Nanobody edits against a Methylacidiphilum stress-response protein

The target is the stress-response A/B barrel domain-containing protein from Methylacidiphilum.

Target sequence: MIHHICLLSSPKAASPEQIDNLMIETRLRLLKIPEVMNLRVGKSVNSNNSYFFFFSFDVDSLEKLELVKQTAYYYQFEKQVLSSLSALKTEYDFEMEPKKETD

Starting nanobody sequence: QVQLQESGGGLVQAGESLRLSCAASGGTSSLSSMGWFRQAPGKEREFVASIVWLLNSTYAMDFVKGRFTISRDNSKNTLYLQMNSLKPEDTAVYYCAAFSYDGGTDSNDPYDYWGQGTQVTVSS

The two are predicted to dock like this:
């Protein structure tokens, strides 16, 4: 299982209302994608963060992650929601089951 | 339940302008966004521009950026597409679409509601 983390930065300040509504939009759009599990969304609580927002979810594999990114829901989330705020993603992927039997 | 009706298409010369309208009616209180798509002959339908209601923010694809402006009427649930500096490549059927928070489940087409389309023809 892969944990996918996206941190958002932007050269433009989004209003507090826009950030709260982004939490709603992110959940409503990404929860329509069946491969997305354990979706989390959050906003920055202080001005020292380089990132104003994050979302994260689990997928079964990196192959499934690519399928998520190719769905119309995810593509439109990036193009319509994130781009409308000039948001830039920094992405991190972690394996949730790191130990395997040795070869 | 949401019904979308486009208008404003037609035949114009290259360099001219058109304004498309899309009126939304019915159960519109749960709409998240509205947008414009287009489909040229022999091509797949492509996204043009959208407004996200809660964010009051817009996005337009690069191939129309600076030429097309999407906007809405606050009081009438009406979406507009102002199309300036039209090119023959802009010739297509233009569709209005709406995404609803409580709408459809089709993962291949996230927009729940579609208009019938309006033809825009740009001659050289």
């Amino acid at each position: 299982m892969i944990h996918h983390i996206c941190l958002l930065s932007s050269p433009k300040a989004a209003s507090p209302e826009q950030i709260d509504n982004l939490m709603i939009e992110t959940r409503l759009r990404l929860l329509k994608i069946p491969e997305v599990m354990n979706l989390r969304v959050g906003k920055s609580v202080n001005s020292n963060n380089s990132y104003f927002f994050f979302f994260s979810f689990d997928v079964d594999s990196l192959e499934k992650l690519e399928l998520v990114k190719q769905t119309a829901y995810y593509y439109q989330f990036e193009k319509q929601v994130l781009s409308s705020l000039s948001a830039l993603k920094t992405e991190y992927d972690f394996e949730m089951e790191p130990k395997k039997e040795t070869d | 339940q949401v019904q979308l009706q486009e208008s404003g298409g037609g035949l114009v010369q290259a360099g001219e302008s058109l304004r498309l309208s899309c009126a939304a009616s019915g159960g519109t209180s749960s709409l998240s966004s509205m947008g414009w798509f287009r489909q040229a002959p022999g091509k797949e339908r492509e996204f043009v521009a959208s407004i996200v209601w809660l964010l009051n923010s817009t996005y337009a694809m690069d191939f129309v950026k600076g030429r097309f402006t999407i906007s809405r009427d606050n009081s009438k649930n009406t979406l507009y597409l102002q199309m300036n500096s039209l090119k023959p490549e802009d010739t297509a059927v233009y569709y209005c679409a709406a995404f609803s928070y409580d709408g459809g489940t089709d993962s291949n087409d996230p927009y729940d509601y579609w208009g019938q389309g309006t033809q825009v023809t740009v001659s050289s």

All structures and outcomes here come from computed predictions of the interface, not from measurements.

The first mutant, G104P with D109N, is predicted to improve binding over the starting design. In the binder's CDR3, Gly104 grazes target Lys32 and Tyr73, whereas proline grazes only Tyr73. Asp109 has no steady partner, and asparagine just reaches target Ala72 and Tyr73. Such faint contacts explain little, although proline may stiffen the loop. This mutant becomes the reference, the design on which new edits are made and judged.

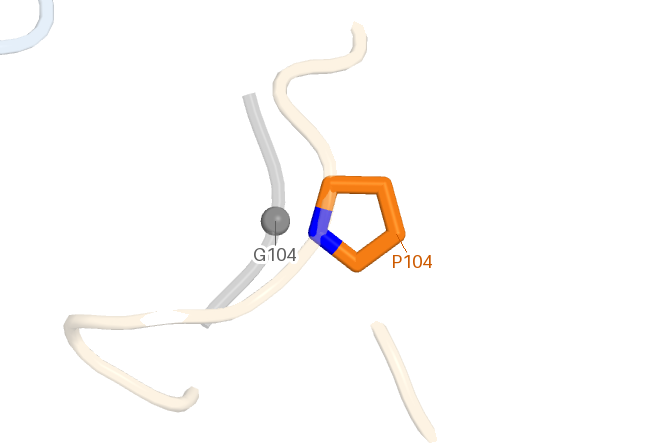
G104P, with the old side chain gray and the new one orange; target residues, blue in other close-ups, are too distant to be drawn. Only one of the repeated predictions is pictured each time, with dashes for its possible hydrogen bonds; the discussion ignores those that don't recur across predictions.

L55V with Y111N scores far below the reference. The binder's CDR2 Leu55 rests against target Gln18, Asn21 and Leu22, while CDR3 Tyr111 lies against target Gln80 and hydrogen-bonds to it. The mutant cannot be placed reliably, perhaps because the shorter side chains no longer reach these helical surfaces.

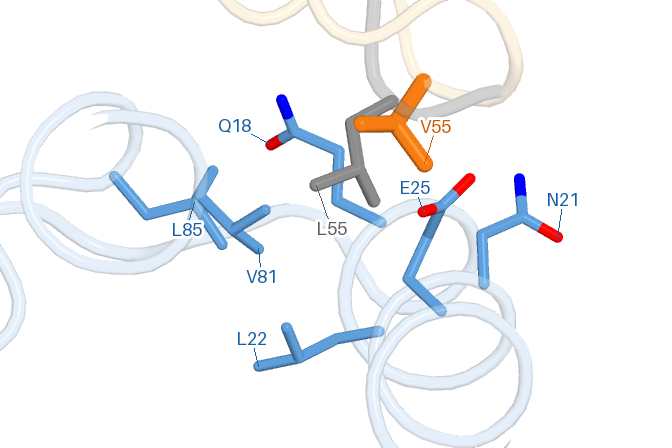
L55V laid onto the reference pose, near target Gln18, Asn21 and Leu22.

S57T, Y59F and S107R together score level with the reference and are not kept. In CDR2, threonine preserves the hydrogen bond to target Ser84, while phenylalanine retains target Ser83 but loses Lys79 and Gln80. In CDR3, where serine only brushes the target, Arg107 forms a salt bridge with its Glu35, leans on Thr71 and bonds backbone to backbone with Ala72. Gains and losses may cancel.

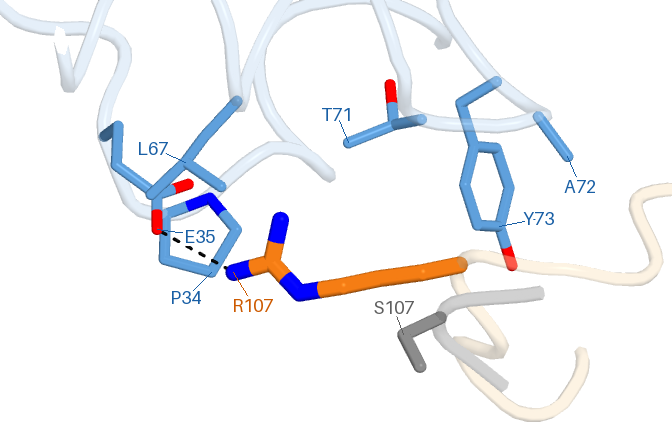
S107R with target Glu35, Thr71, Ala72 and Tyr73.

For Y59Q, F99K and Y111H, the predicted effect is strongly negative. Binder Tyr59 covers target Lys79, Gln80 and Ser83, CDR3 Phe99 meets target Arg29, Lys32 and Tyr73, and Tyr111 bonds to target Gln80. No dependable pose emerges. Lost aromatic surface and a lysine facing positive target residues are both plausible causes.

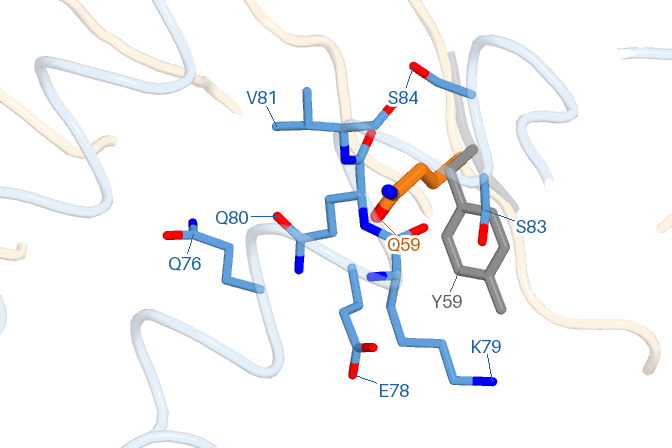
Y59Q laid onto the reference pose, near target Lys79, Gln80 and Ser83.

S33R with P104D is predicted to destabilize the complex severely. The small CDR1 Ser33 hydrogen-bonds to target Arg29, so arginine could bring crowding and repulsion, while aspartate removes the proline beside target Tyr73. The mutant's placement is too uncertain to show new contacts.

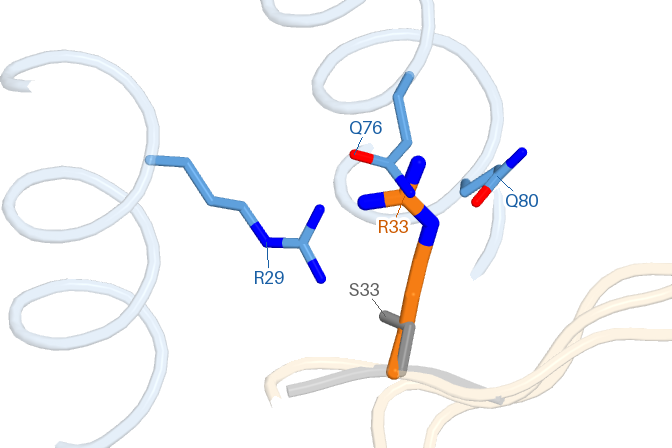
S33R laid onto the reference pose, near target Arg29, Gln76 and Gln80.

T58V with Y101D is computed to be highly unfavorable, with no trustworthy pose. CDR2 Thr58 only skims target Ser84, but CDR3 Tyr101 hydrogen-bonds to target Glu25, covers Leu28 and reaches Lys32 through its backbone. Aspartate would remove the ring and bring negative charge toward Glu25, making it the likelier cause.

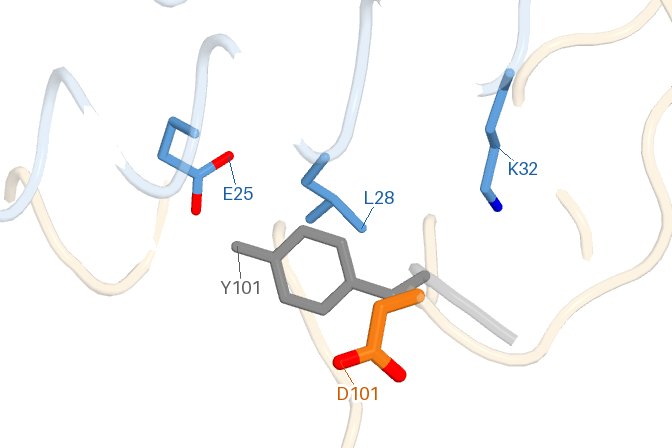
Y101D with target Glu25, Leu28 and Lys32.

The mutant S57R, S107T and P110I scores far below the reference and has no settled pose. Binder Ser57 bonds to target Ser84, and CDR3 Pro110 nestles against target Ala72, Tyr73 and Gln76, whereas Ser107 makes little contact. Arginine may be too large for its site, or isoleucine may reshape the loop.

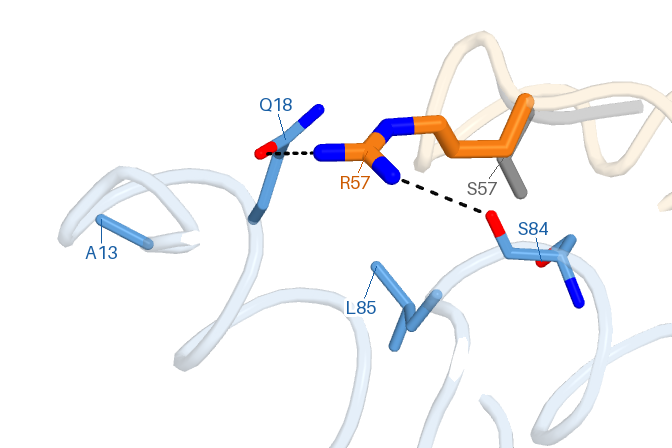
S57R with target Gln18, Ser84 and Leu85.

Y101F with P104F is predicted to impair binding greatly, leaving the pose unresolved. Binder Phe101 lacks the hydroxyl that bonds to target Glu25, and Phe104 puts a bulky ring in place of a backbone constraint. The hydroxyl may matter, but the paired edits cannot establish this.

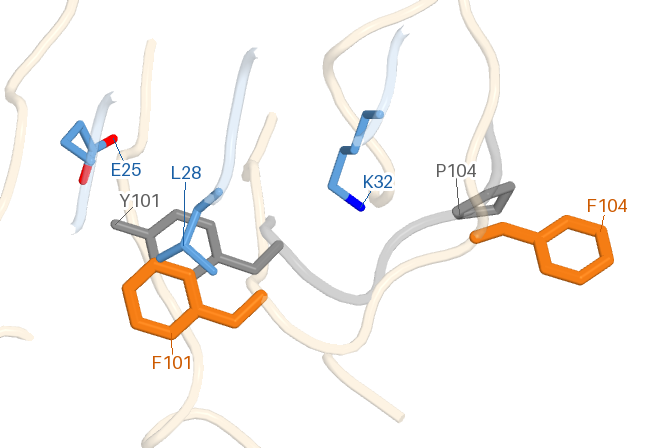
Y101F and P104F with target Glu25, Leu28 and Lys32.

L55H with N109Q has a strongly negative predicted effect. Histidine brings a polar ring to the spot where binder Leu55 fits against target Gln18, Asn21 and Leu22, and glutamine lengthens a marginal CDR3 residue. Disrupted leucine packing is plausible, though no reliable pose confirms it.

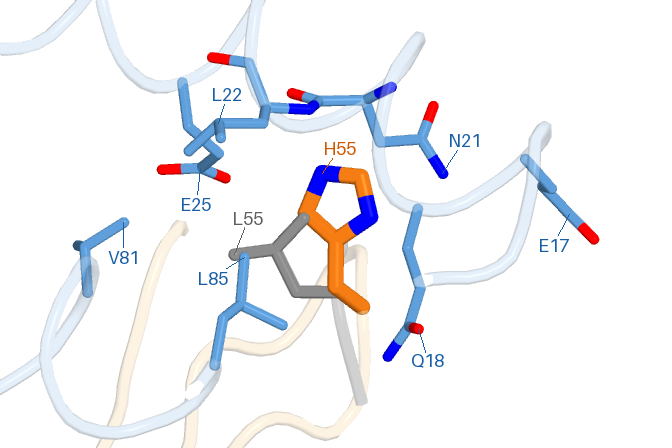
L55H laid onto the reference pose, near target Gln18, Leu22 and Leu85.

S50M, Y59F and F99Q together score far above the reference and are carried forward. In CDR2, Met50 settles against target Gln80, which serine hardly reaches, and Phe59 keeps target Gln80 and Ser83 while exchanging Lys79 for Ser84. Binder Gln99 replaces aromatic packing with hydrogen bonds to target Arg29 and Gln76. Binder Tyr111 also gains a bond to Gln76, although binder Ser32 loses its bonds to target Glu25 and Arg29. Methionine may fill a gap while glutamine suits a polar patch, but no edit can be credited alone.

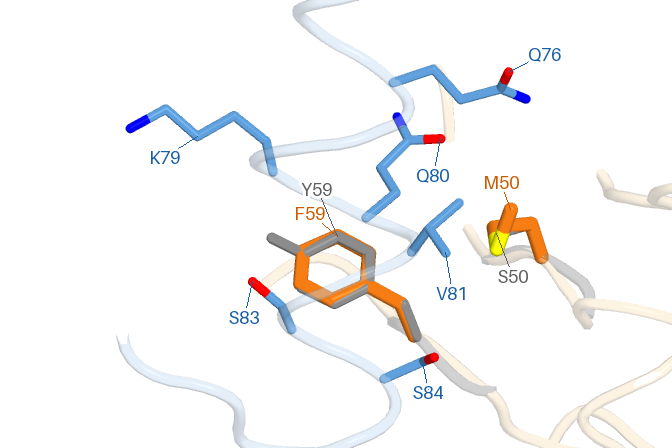
Y59F and S50M with target Gln76, Gln80, Ser83 and Ser84.

S32K with L55M is computed to be highly unfavorable against this new reference, and its pose is uncertain. CDR1 Ser32 sits at the edge of target Glu25 and Arg29, where lysine could be crowded or repelled by the arginine. Binder Leu55 now contacts target Gln18, Asn21, Leu22, Glu25 and Leu85, a fit that unbranched methionine may not reproduce.

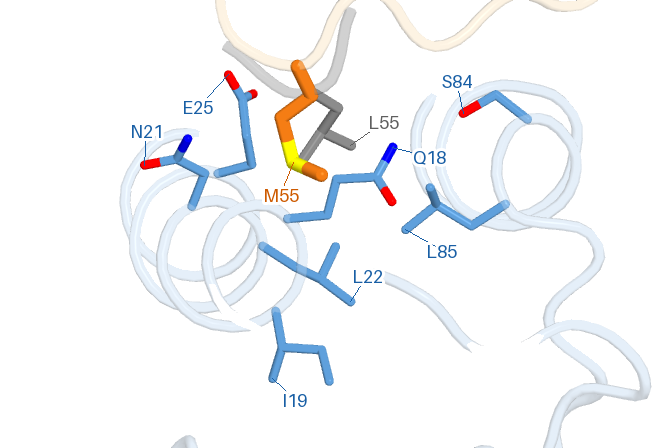
L55M laid onto the reference pose, near target Gln18, Leu22 and Leu85.

M50S, L55Y and S107Y are predicted to destabilize the complex greatly. Serine withdraws the methionine from target Gln80, while large rings replace binder Leu55 and Ser107, whose backbone bonds to target Tyr73. Without a credible pose, a reopened gap and crowding both remain possible.

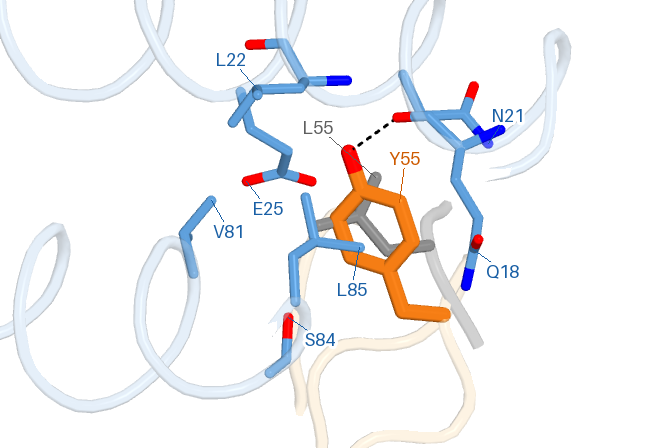
L55Y with target Gln18, Asn21, Leu22 and Leu85.

F59Y with Q99E scores below the reference. Binder Tyr59 contacts the same residues as phenylalanine, and Glu99 keeps the bond to target Gln76 while forming salt bridges with Arg29 and Lys32. However, bonds from binder Ser33 to target Arg29 and from binder Pro104 to target Tyr73 disappear, even as others form. The salt bridges may not repay this rearrangement or the cost of stripping water from a charge.

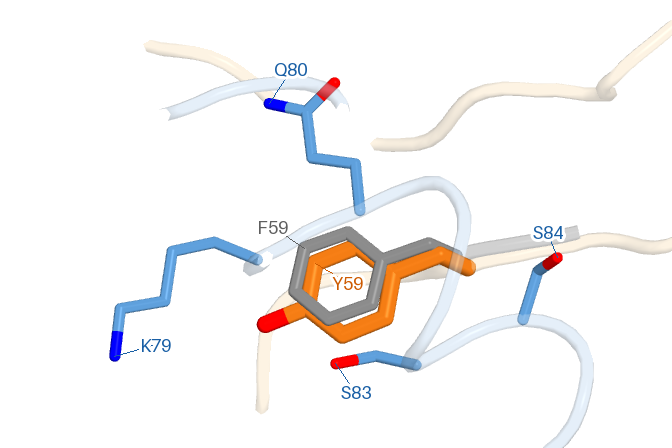
F59Y with target Lys79, Gln80, Ser83 and Ser84.

T58N with T105N leaves predicted binding about unchanged, and the reference stands. Binder position 58 still only skims target Ser84. CDR3 Asn105 sits more firmly against target Lys32 than threonine does, but this peripheral contact seems to add little.

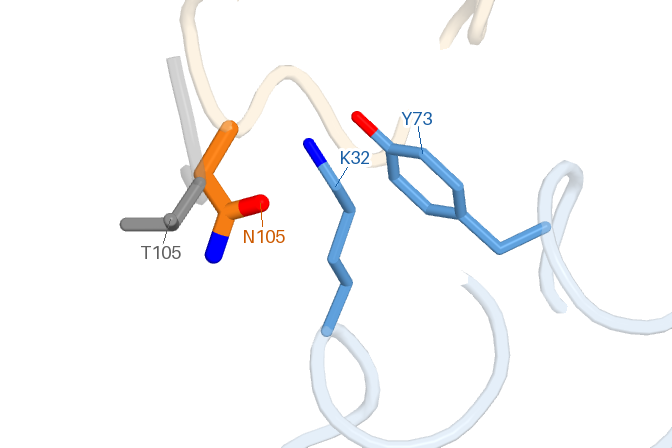
T105N with target Lys32 and Tyr73.

For S32R, L54F and P104L, the predicted effect is strongly negative, and no pose is convincing. CDR2 Leu54 lies along target Asn21, Ile24 and Glu25, and the binder's Pro104 backbone bonds to target Tyr73. The replacements could disturb either fit, while binder Arg32 would approach the like charge of target Arg29.

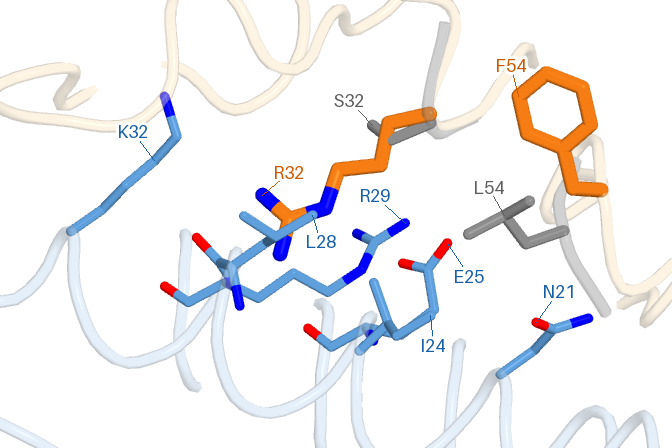
S32R and L54F laid onto the reference pose, near target Asn21, Ile24, Glu25 and Arg29.

S57V with T58S is predicted to impair binding. Binder Val57 gains contact with target Leu85 but loses the hydrogen bond to Ser84, and position 58 remains marginal. Binder Met50 also slips off target Gln80. The hydroxyl at position 57 may help hold CDR2 in place.

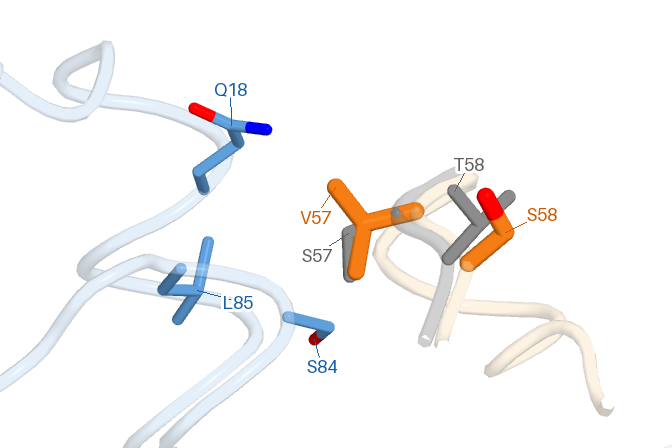
S57V and T58S with target Gln18, Ser84 and Leu85.

L55N with F59T scores far below the reference and cannot be positioned with confidence. Polar side chains replace the binder's leucine beside target Leu22 and Leu85 and its ring over target Gln80, Ser83 and Ser84, probably depriving CDR2 of hydrophobic packing.

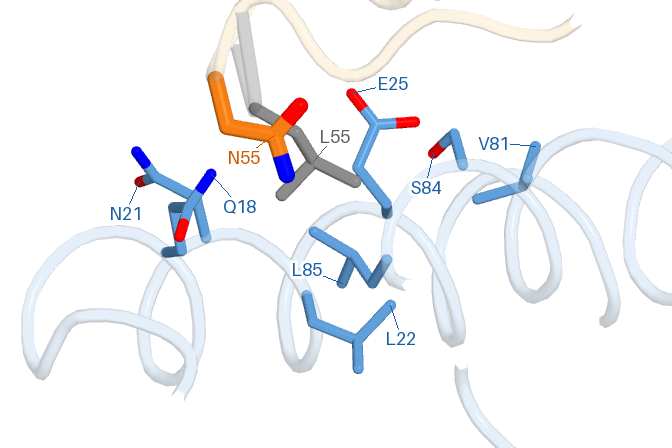
L55N laid onto the reference pose, near target Asn21, Leu22 and Leu85.

S57T with S107R is predicted to stabilize the complex and becomes the reference. Binder Thr57 reaches target Leu85, as valine does, yet keeps the bond to Ser84. Binder Arg107 trades serine's backbone bond to target Tyr73 for a salt bridge with Glu35 and bonds to the backbones of Leu67 and Ala72, although binder Gln99 loses its bond to target Arg29. The same edits are neutral in the earlier mutant with Y59F, so their value may depend on the surrounding sequence.

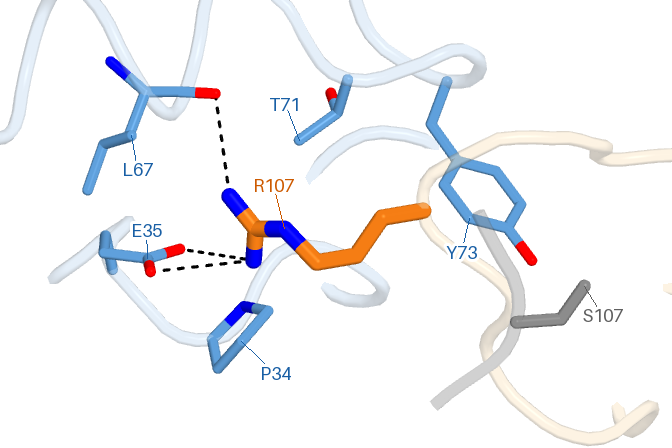
S107R, with the old binder laid onto the new pose, near target Glu35, Leu67 and Tyr73.

S33D with V52S is computed to be highly unfavorable. Binder Asp33 turns the hydrogen bond with target Arg29 into a salt bridge and bonds to Gln76, but lies near the negative Glu25. In CDR2, Ser52 bonds to target Glu25 at the expense of valine's packing against Glu25 and Val81. Repulsion and lost packing probably outweigh the new polar contacts.

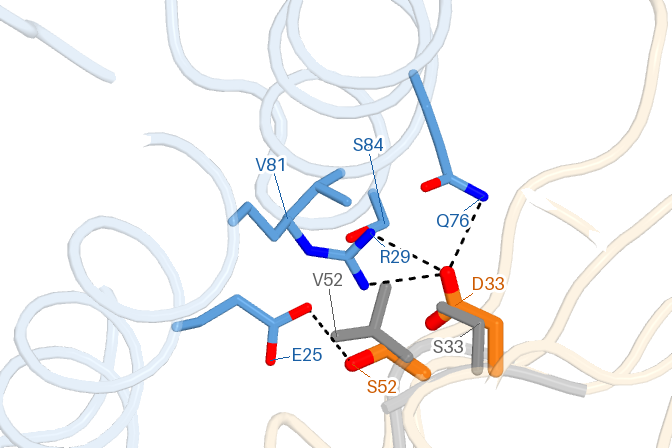
V52S and S33D with target Glu25, Arg29, Gln76 and Val81.

The best design carries S50M, S57T, Y59F, F99Q, G104P, S107R and D109N. It scores far above the start, and its interface is predicted with confidence.

Final sequence: QVQLQESGGGLVQAGESLRLSCAASGGTSSLSSMGWFRQAPGKEREFVAMIVWLLNTTFAMDFVKGRFTISRDNSKNTLYLQMNSLKPEDTAVYYCAAQSYDGPTDRNNPYDYWGQGTQVTVSS

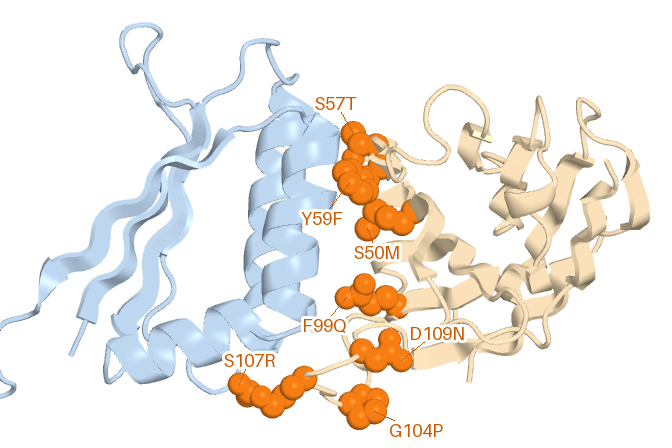
The final complex, with the target pale blue, the binder pale orange and side chains that differ from the start as orange spheres.

The predictions favor a binder whose CDR2 lays hydrophobic side chains along the target's helices: Met50 against Gln76 and Gln80, Val52 against Val81, Leu54 against Ile24, Leu55 against Leu22 and Leu85, and Phe59 against Gln80 and Ser83. Around these they favor neutral hydrogen-bonding groups, with binder Ser33, Thr57 and Tyr101 meeting target Arg29, Ser84 and Glu25, respectively, and binder Gln99 and Tyr111 meeting target Gln76. The favored CDR3 also holds Pro104 and Pro110 beside target Tyr73 and extends Arg107 toward target Glu35.

The predictions disfavor mutants that replace binder Leu55, give up Tyr101 or Tyr111, or put charge at binder positions 32, 33 or 99, which face the mixed charges of target Glu25, Arg29 and Lys32. Because every mutant combines edits, these preferences for single positions remain inferences.